Side-chain substitutions in a minibinder against transcription elongation factor GreAB

The GreAB target sequence was: MKQKLVRQITARLKQQLHTMNEAAKASTEASTGDEGKAEGKYDTRALEASYLAGAQAEQSKALAHSLHVFENLELDDFSPGDPIGPGALVETELDGEISYYLLTPCAGGISIDYELGELTTLSPEAPLYQNLLERSTGDILDDSGMMILEIS

The starting minibinder, of 89 residues, was: SRLREEVEEAIDELEEAEESATPLEAMFIRAFRALGGRYEATGSISRRAVENIRMIREKYREDTGPDNGEVTEAIDRLVEVSEEALAAQ

Predicted structure:
Amino acid sequence: MKQKLVRQITARLKQQLHTMNEAAKASTEASTGDEGKAEGKYDTRALEASYLAGAQAEQSKALAHSLHVFENLELDDFSPGDPIGPGALVETELDGEISYYLLTPCAGGISIDYELGELTTLSPEAPLYQNLLERSTGDILDDSGMMILEIS
Amino acid sequence: SRLREEVEEAIDELEEAEESATPLEAMFIRAFRALGGRYEATGSISRRAVENIRMIREKYREDTGPDNGEVTEAIDRLVEVSEEALAAQ
Repeated sequence: MKQKLVRQITARLKQQLHTMNEAAKASTEASTGDEGKAEGKYDTRALEASYLAGAQAEQSKALAHSLHVFENLELDDFSPGDPIGPGALVETELDGEISYYLLTPCAGGISIDYELGELTTLSPEAPLYQNLLERSTGDILDDSGMMILEIS
Repeated sequence: SRLREEVEEAIDELEEAEESATPLEAMFIRAFRALGGRYEATGSISRRAVENIRMIREKYREDTGPDNGEVTEAIDRLVEVSEEALAAQ
């Protein structure tokens, strides 16, 4: 069940990595092209493209790492009564809306359609990841009023 | 079906009980409406789902007590219908 989600997220990571690699190639070509040669004061166009290419290369590196992790990822199942831990799929309710969160080791912030709502990945760096840890079904998070409906 | 109608009635009772609910009671009402809506949308309910519904009802009683009989009765109705739906599958 959750392995299907891992495969969906892995496919999304592959697409994001491809898109980011194409953008990084375009930025690198702009920063090193012949028309970018500085002749006067500052030539900010080439400098801005070089900065963007560097940032995009860092993002591509992070995506590639996440992809490698997800390609080998197996998530544990949780029983009713188990507290939330890494790998948990959590169903919540807030203001009448159902949302799903998957506690993943990396690649937070990926959203996909899932059952009755949207699923979002959470990595340990996310405040919500930390707020969810060790909570149980029926708990209400004090700062938002979010209630935990199911842990699987 | 009869069970679908009973779930719809339980959800209506939750909505009516919201008129007299405290903010905390309203949070539980929304949760139970969402749980009833799951059954309406899918037409089925699992043993796990009923276990979760019972656990949330226990939290309701711990956190609010039975001070508002209208809210408590509406929540108990949804739990009861959920248990009947599981038994009928």

The site consisted of target strands and their neighbouring loops, with hydrophobic residues (Ile98, Ile140, Met147, Leu149) bordered by acidic ones (Glu91, Glu93, Asp139, Glu150). The binder met it with its second and third helices. All structures and binding outcomes here were computed, and none was measured. Each variant was compared with the parent, the best design up to that point.

The first variant combined R38Q and A41F in helix 2, and predicted binding was greatly reduced. Binder Arg38 had formed salt bridges with target Glu91 and Glu150, while Ala41 had grazed target Leu116. The variant could not be placed reliably, so lost charge and added bulk could not be told apart as causes.

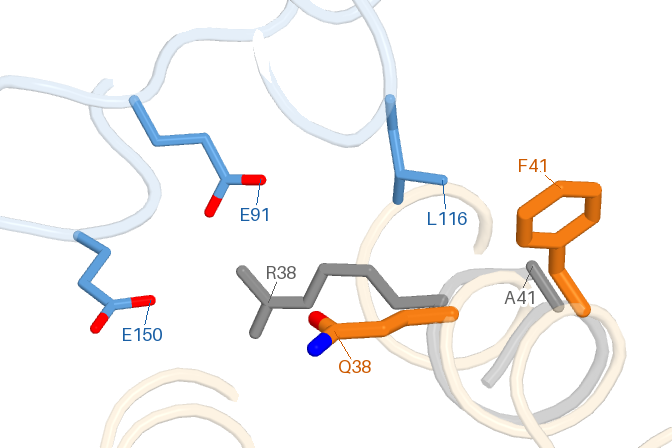
R38Q and A41F laid onto the parent's pose near target Glu91, Leu116 and Glu150, with old side chains gray, new ones orange and target residues blue. In every panel, a dashed line is a polar contact in that particular model; the description keeps to bonds found in a majority of the models.

M27L with T42Q, also in helix 2, improved predicted binding. Leucine kept methionine's contacts with target Ile140 and Gly145, and the longer Gln42 reached target Leu116, which threonine had not steadily touched. Binder Arg30 also gained a salt bridge to target Asp95. Either substitution may have helped, and this variant became the parent.

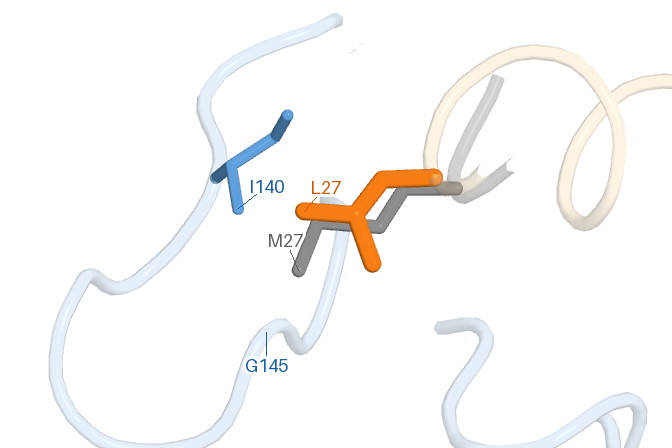
M27L beside target Ile140 and Gly145.

Pairing A31M in helix 2 with N52R in helix 3 sharply reduced predicted binding. Binder Ala31 had rested against target Met147, and Asn52 had hydrogen-bonded to target Thr137. The binder now sat differently, with Met31 against target Glu93 and Leu149 and Arg52 salt-bridged to Glu93, suggesting that the original pose lacked room for one or both larger residues.

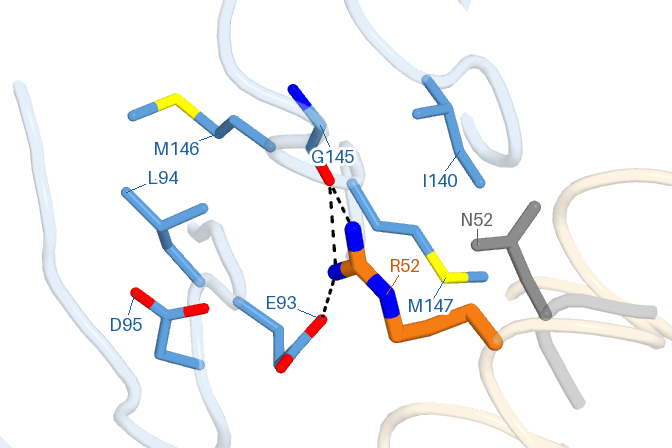
N52R near target Glu93 and Gly145, with the parent laid onto the new pose.

A31N and I56K together caused a large reduction in predicted binding. No reliable complex emerged. Binder Ala31 had faced target Met147, and Ile56 in helix 3 had lain against target Thr137 and Leu149. Burying an amide or a charge against such largely nonpolar surface would probably be costly.

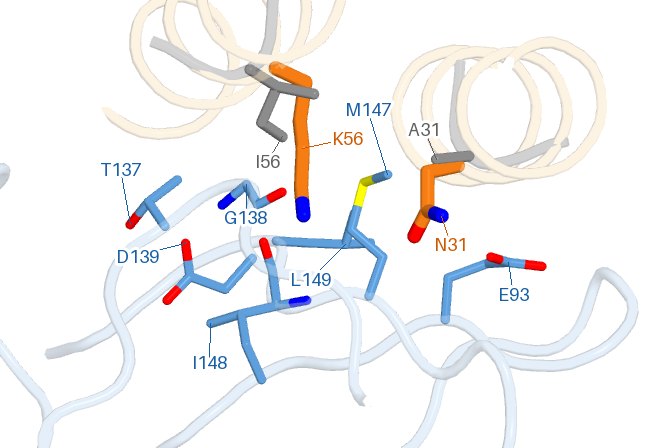
I56K and A31N laid onto the parent's pose near target Thr137, Met147 and Leu149.

With A34V and M55I, predicted binding was essentially unchanged, and the parent was retained. Valine in helix 2 added target Glu93 and Gly96 to alanine's contact with Ile98, while isoleucine in helix 3 met target Pro80 and Thr137 as methionine had. Losses elsewhere, including binder Gln42's contact with target Leu116, may have offset any gain.

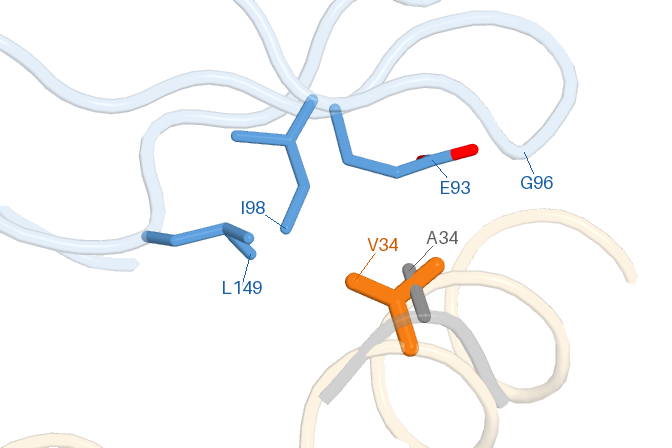
A34V among target Glu93, Gly96 and Ile98.

Predicted binding was reduced by R30L with A49Q. Binder Arg30 in helix 2 had salt-bridged target Glu93 and Asp95 and hydrogen-bonded to the Gly145 backbone, whereas leucine only brushed Glu93. Position 49 in helix 3 gave up merely a faint contact with target Glu150, making the lost arginine the likelier cause.

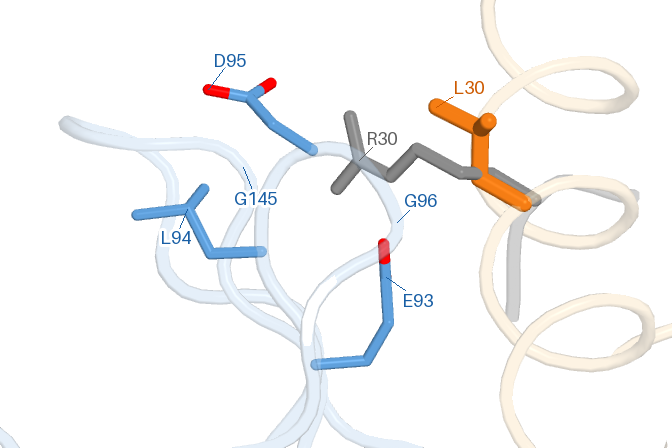
R30L near target Glu93, Asp95 and Gly145.

For R38K with I56Q, predicted binding was markedly reduced. Binder Lys38 preserved the salt bridges to target Glu91 and Glu150, though not the contact with Ile98. Gln56 lost isoleucine's hold on target Leu149, and binder Phe28 left target Ile140 and Met147. Since the charge pairing survived, poorer hydrophobic packing seemed the better explanation.

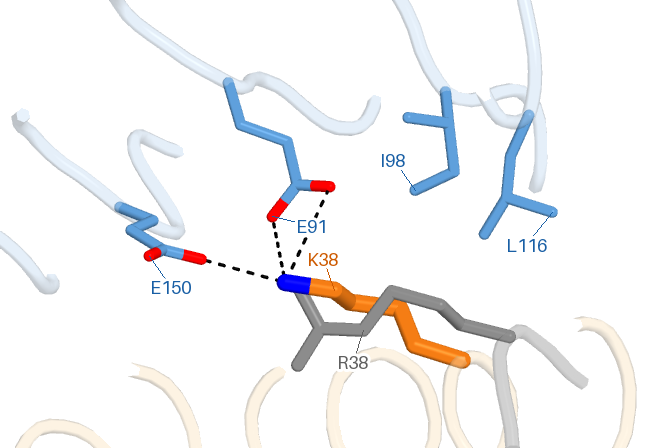
R38K near target Glu91, Ile98 and Glu150.

The combination of L35A and K59R strongly reduced predicted binding. Binder Leu35 in helix 2 had covered target Leu149, which alanine was apparently too short to reach. At the end of the helix 3 contact face, Arg59 failed to reproduce lysine's salt bridge with target Asp139, despite carrying the same charge.

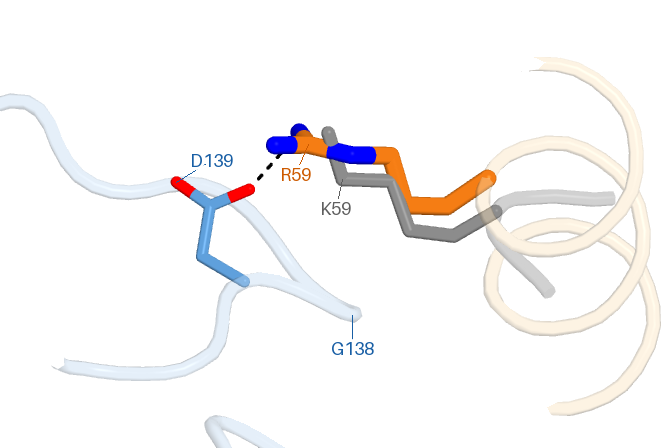
K59R near target Gly138 and Asp139.

F28Y with L35Q left predicted binding much reduced. Tyrosine in helix 2 kept phenylalanine's contacts with target Ile140 and Met147, but Gln35 scarcely reached target Leu149. A polar amide was probably a poor replacement for leucine there, although a cost from the tyrosine hydroxyl could not be excluded.

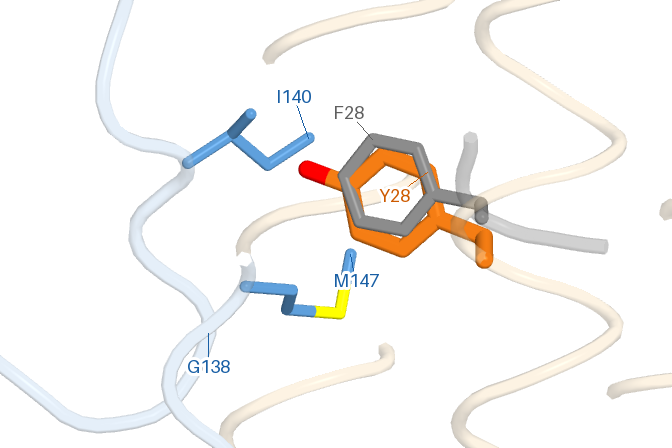
F28Y against target Ile140 and Met147.

When the reversion L27M accompanied L35E, predicted binding was heavily reduced. Binder Met27 touched target Ile140 and Gly145 as leucine had. Glu35 abandoned target Leu149 and brought a negative charge close to target Glu91, probably adding repulsion to the loss of hydrophobic contact.

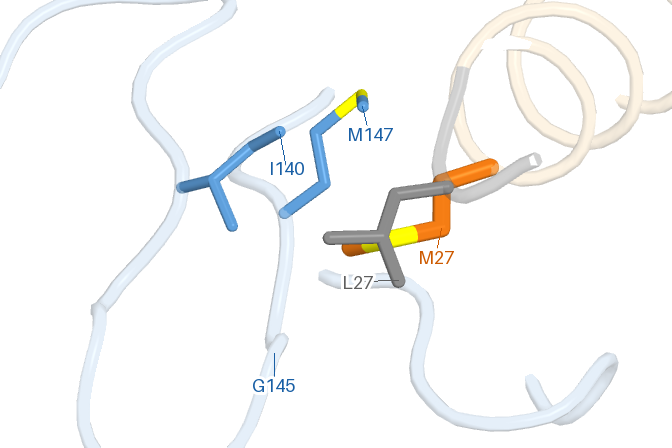
L27M beside target Ile140 and Gly145.

R48Q and M55Y, both in helix 3, greatly reduced predicted binding. Binder Arg48 had hydrogen-bonded to the backbone of target Phe78 and Ile151, and the shorter glutamine only skimmed Pro80 and Glu150. Tyr55 retained target Pro80 and Thr137 and added Gly81, so the missing hydrogen bonds were the more evident defect.

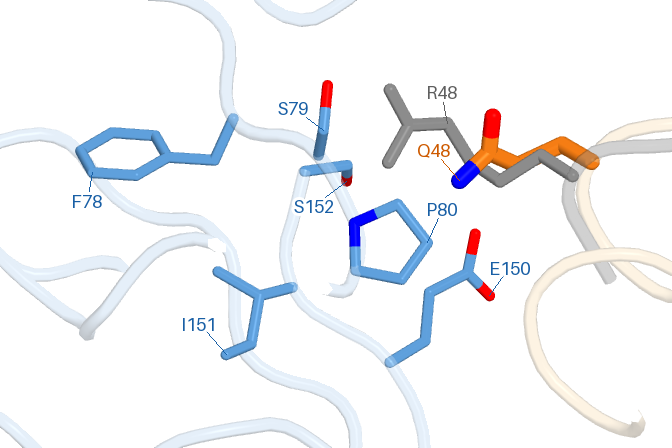
R48Q near target Phe78, Pro80 and Ile151.

A variant carrying E51N and K59N showed reduced predicted binding. Position 51 in helix 3 lost only a marginal contact with target Pro80. Binder Asn59 hydrogen-bonded to the backbone of target Gly138, but this neutral interaction may not have repaid the loss of lysine's salt bridge to Asp139.

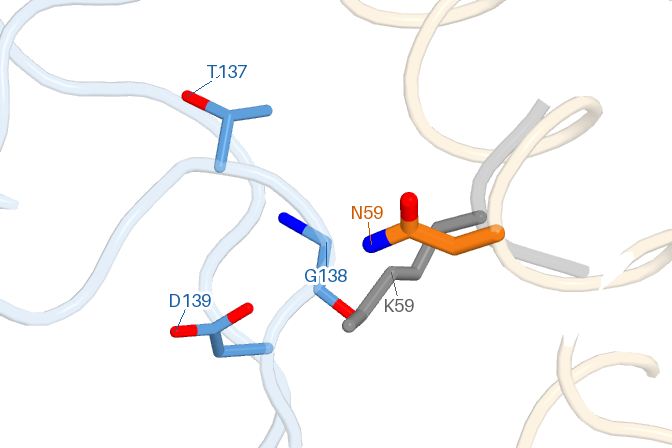
K59N near target Gly138 and Asp139.

Predicted binding was severely reduced with F28P and R48K. The modelling gave no dependable arrangement. Proline removed the binder ring that had covered target Ile140 and Met147, and may have distorted helix 2. Lysine kept the charge at position 48 but lacked the broad guanidinium group that had bonded to the target backbone.

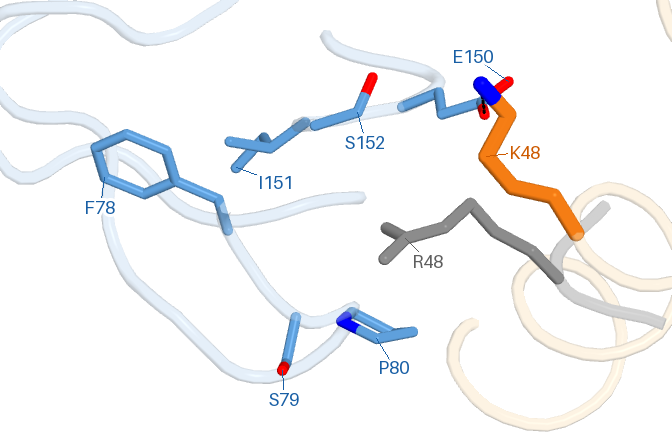
R48K laid onto the parent's pose near target Phe78 and Ile151.

Introducing A31F with E51K reduced predicted binding by a wide margin. Binder Phe31 extended alanine's contact with target Met147 to Thr137 and Leu149, and Lys51 lay against target Pro80. However, binder Phe28 lost target Ile140 and Met147, suggesting that the new ring crowded out an existing anchor.

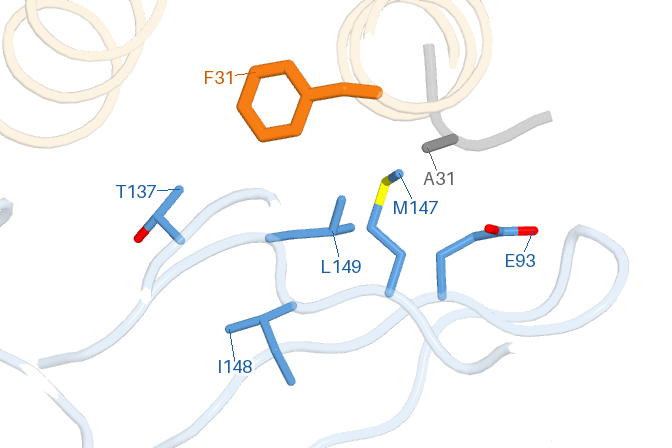
A31F among target Thr137, Met147 and Leu149.

A34N with I56F produced a steep reduction in predicted binding. Binder Asn34 only grazed target Ile98, where alanine had made steady contact. Phe56 added target Gly138 and Met147 to isoleucine's partners, but binder Phe28 lost target Ile140 and binder Arg30 lost its salt bridge to target Asp95. The extra bulk may have shifted helix 2.

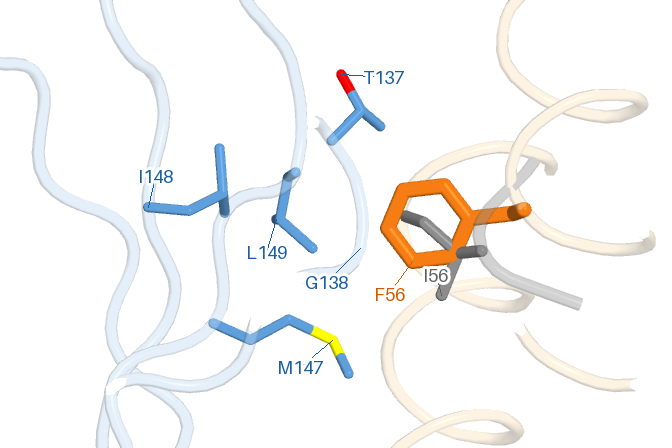
I56F among target Thr137, Gly138, Met147 and Leu149.

With N52S and M55L in helix 3, predicted binding was improved. Serine gave up asparagine's hydrogen bond to target Thr137 but stayed against Glu150, leucine kept methionine's contacts with target Pro80 and Thr137, and binder Ile56 gained target Gly138. The helix may have seated more closely, although the contacts did not clearly explain the gain. Both substitutions were carried into a new parent.

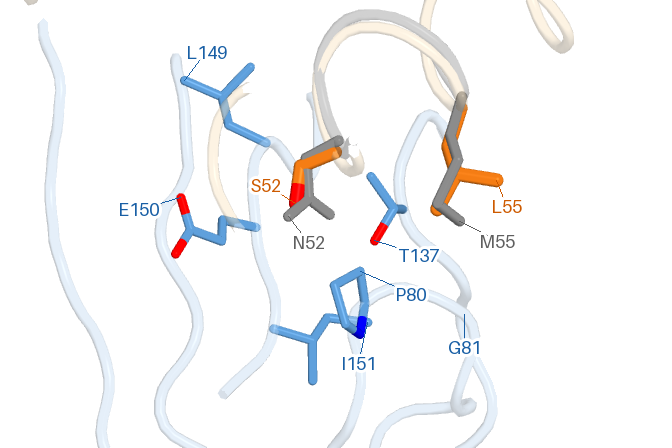
N52S and M55L near target Pro80, Thr137 and Glu150.

L24A with R38Q, both in helix 2, left predicted binding about the same, and the parent was kept. Ala24 lost leucine's slight contact with target Ile140. Gln38 exchanged arginine's salt bridges for hydrogen bonds to target Glu91 and Tyr100, while binder Arg48 took up a salt bridge to target Glu150. Position 38 therefore needed no charge in this background, which cast suspicion on A41F in the first variant, although the parents differed.

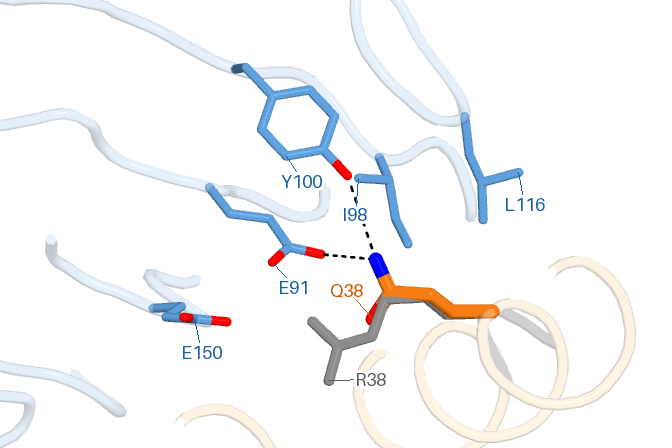
R38Q near target Glu91, Tyr100 and Glu150.

The best design carried M27L, T42Q, N52S and M55L. Its modelled interface was confident, and its predicted binding was greatly improved over the starting design.

Its sequence was: SRLREEVEEAIDELEEAEESATPLEALFIRAFRALGGRYEAQGSISRRAVESIRLIREKYREDTGPDNGEVTEAIDRLVEVSEEALAAQ

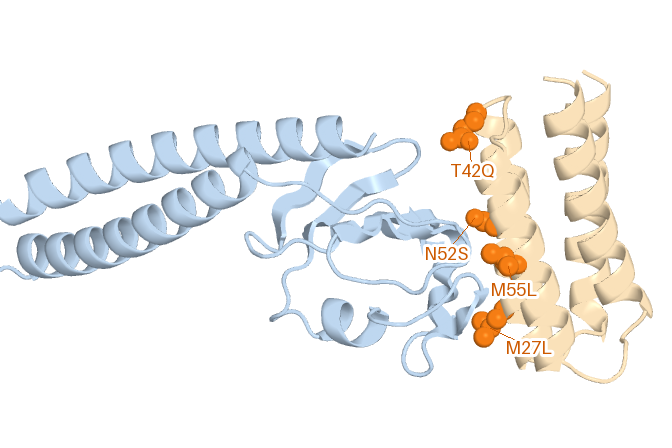
The final complex, with the target pale blue, the binder pale orange and side chains differing from the start as orange spheres.

Because substitutions came in pairs, the preferences at single positions remained inferences. At the centre of the interface, the predictions favored a closely fitted hydrophobic face: binder Leu27 and Phe28 over target Ile140, Phe28 and a small Ala31 against Met147, and Leu35 and Ile56 on Leu149. Alanine or valine suited binder position 34, beside target Ile98. Around this core they favored binder Arg30 for target Glu93 and Asp95, Arg48 for the backbone of Phe78 and Ile151, and Lys59 for Asp139. Binder position 38 accepted arginine or, in the final background, glutamine beside target Glu91. The improvements also brought binder Gln42 against target Leu116, a small serine at 52 and leucine at 55 against target Pro80. The predictions argued against enlarging binder position 31, placing polar or aromatic residues at 56, shortening or making polar the leucine at 35, especially with a negative charge, and assuming that arginine and lysine were interchangeable.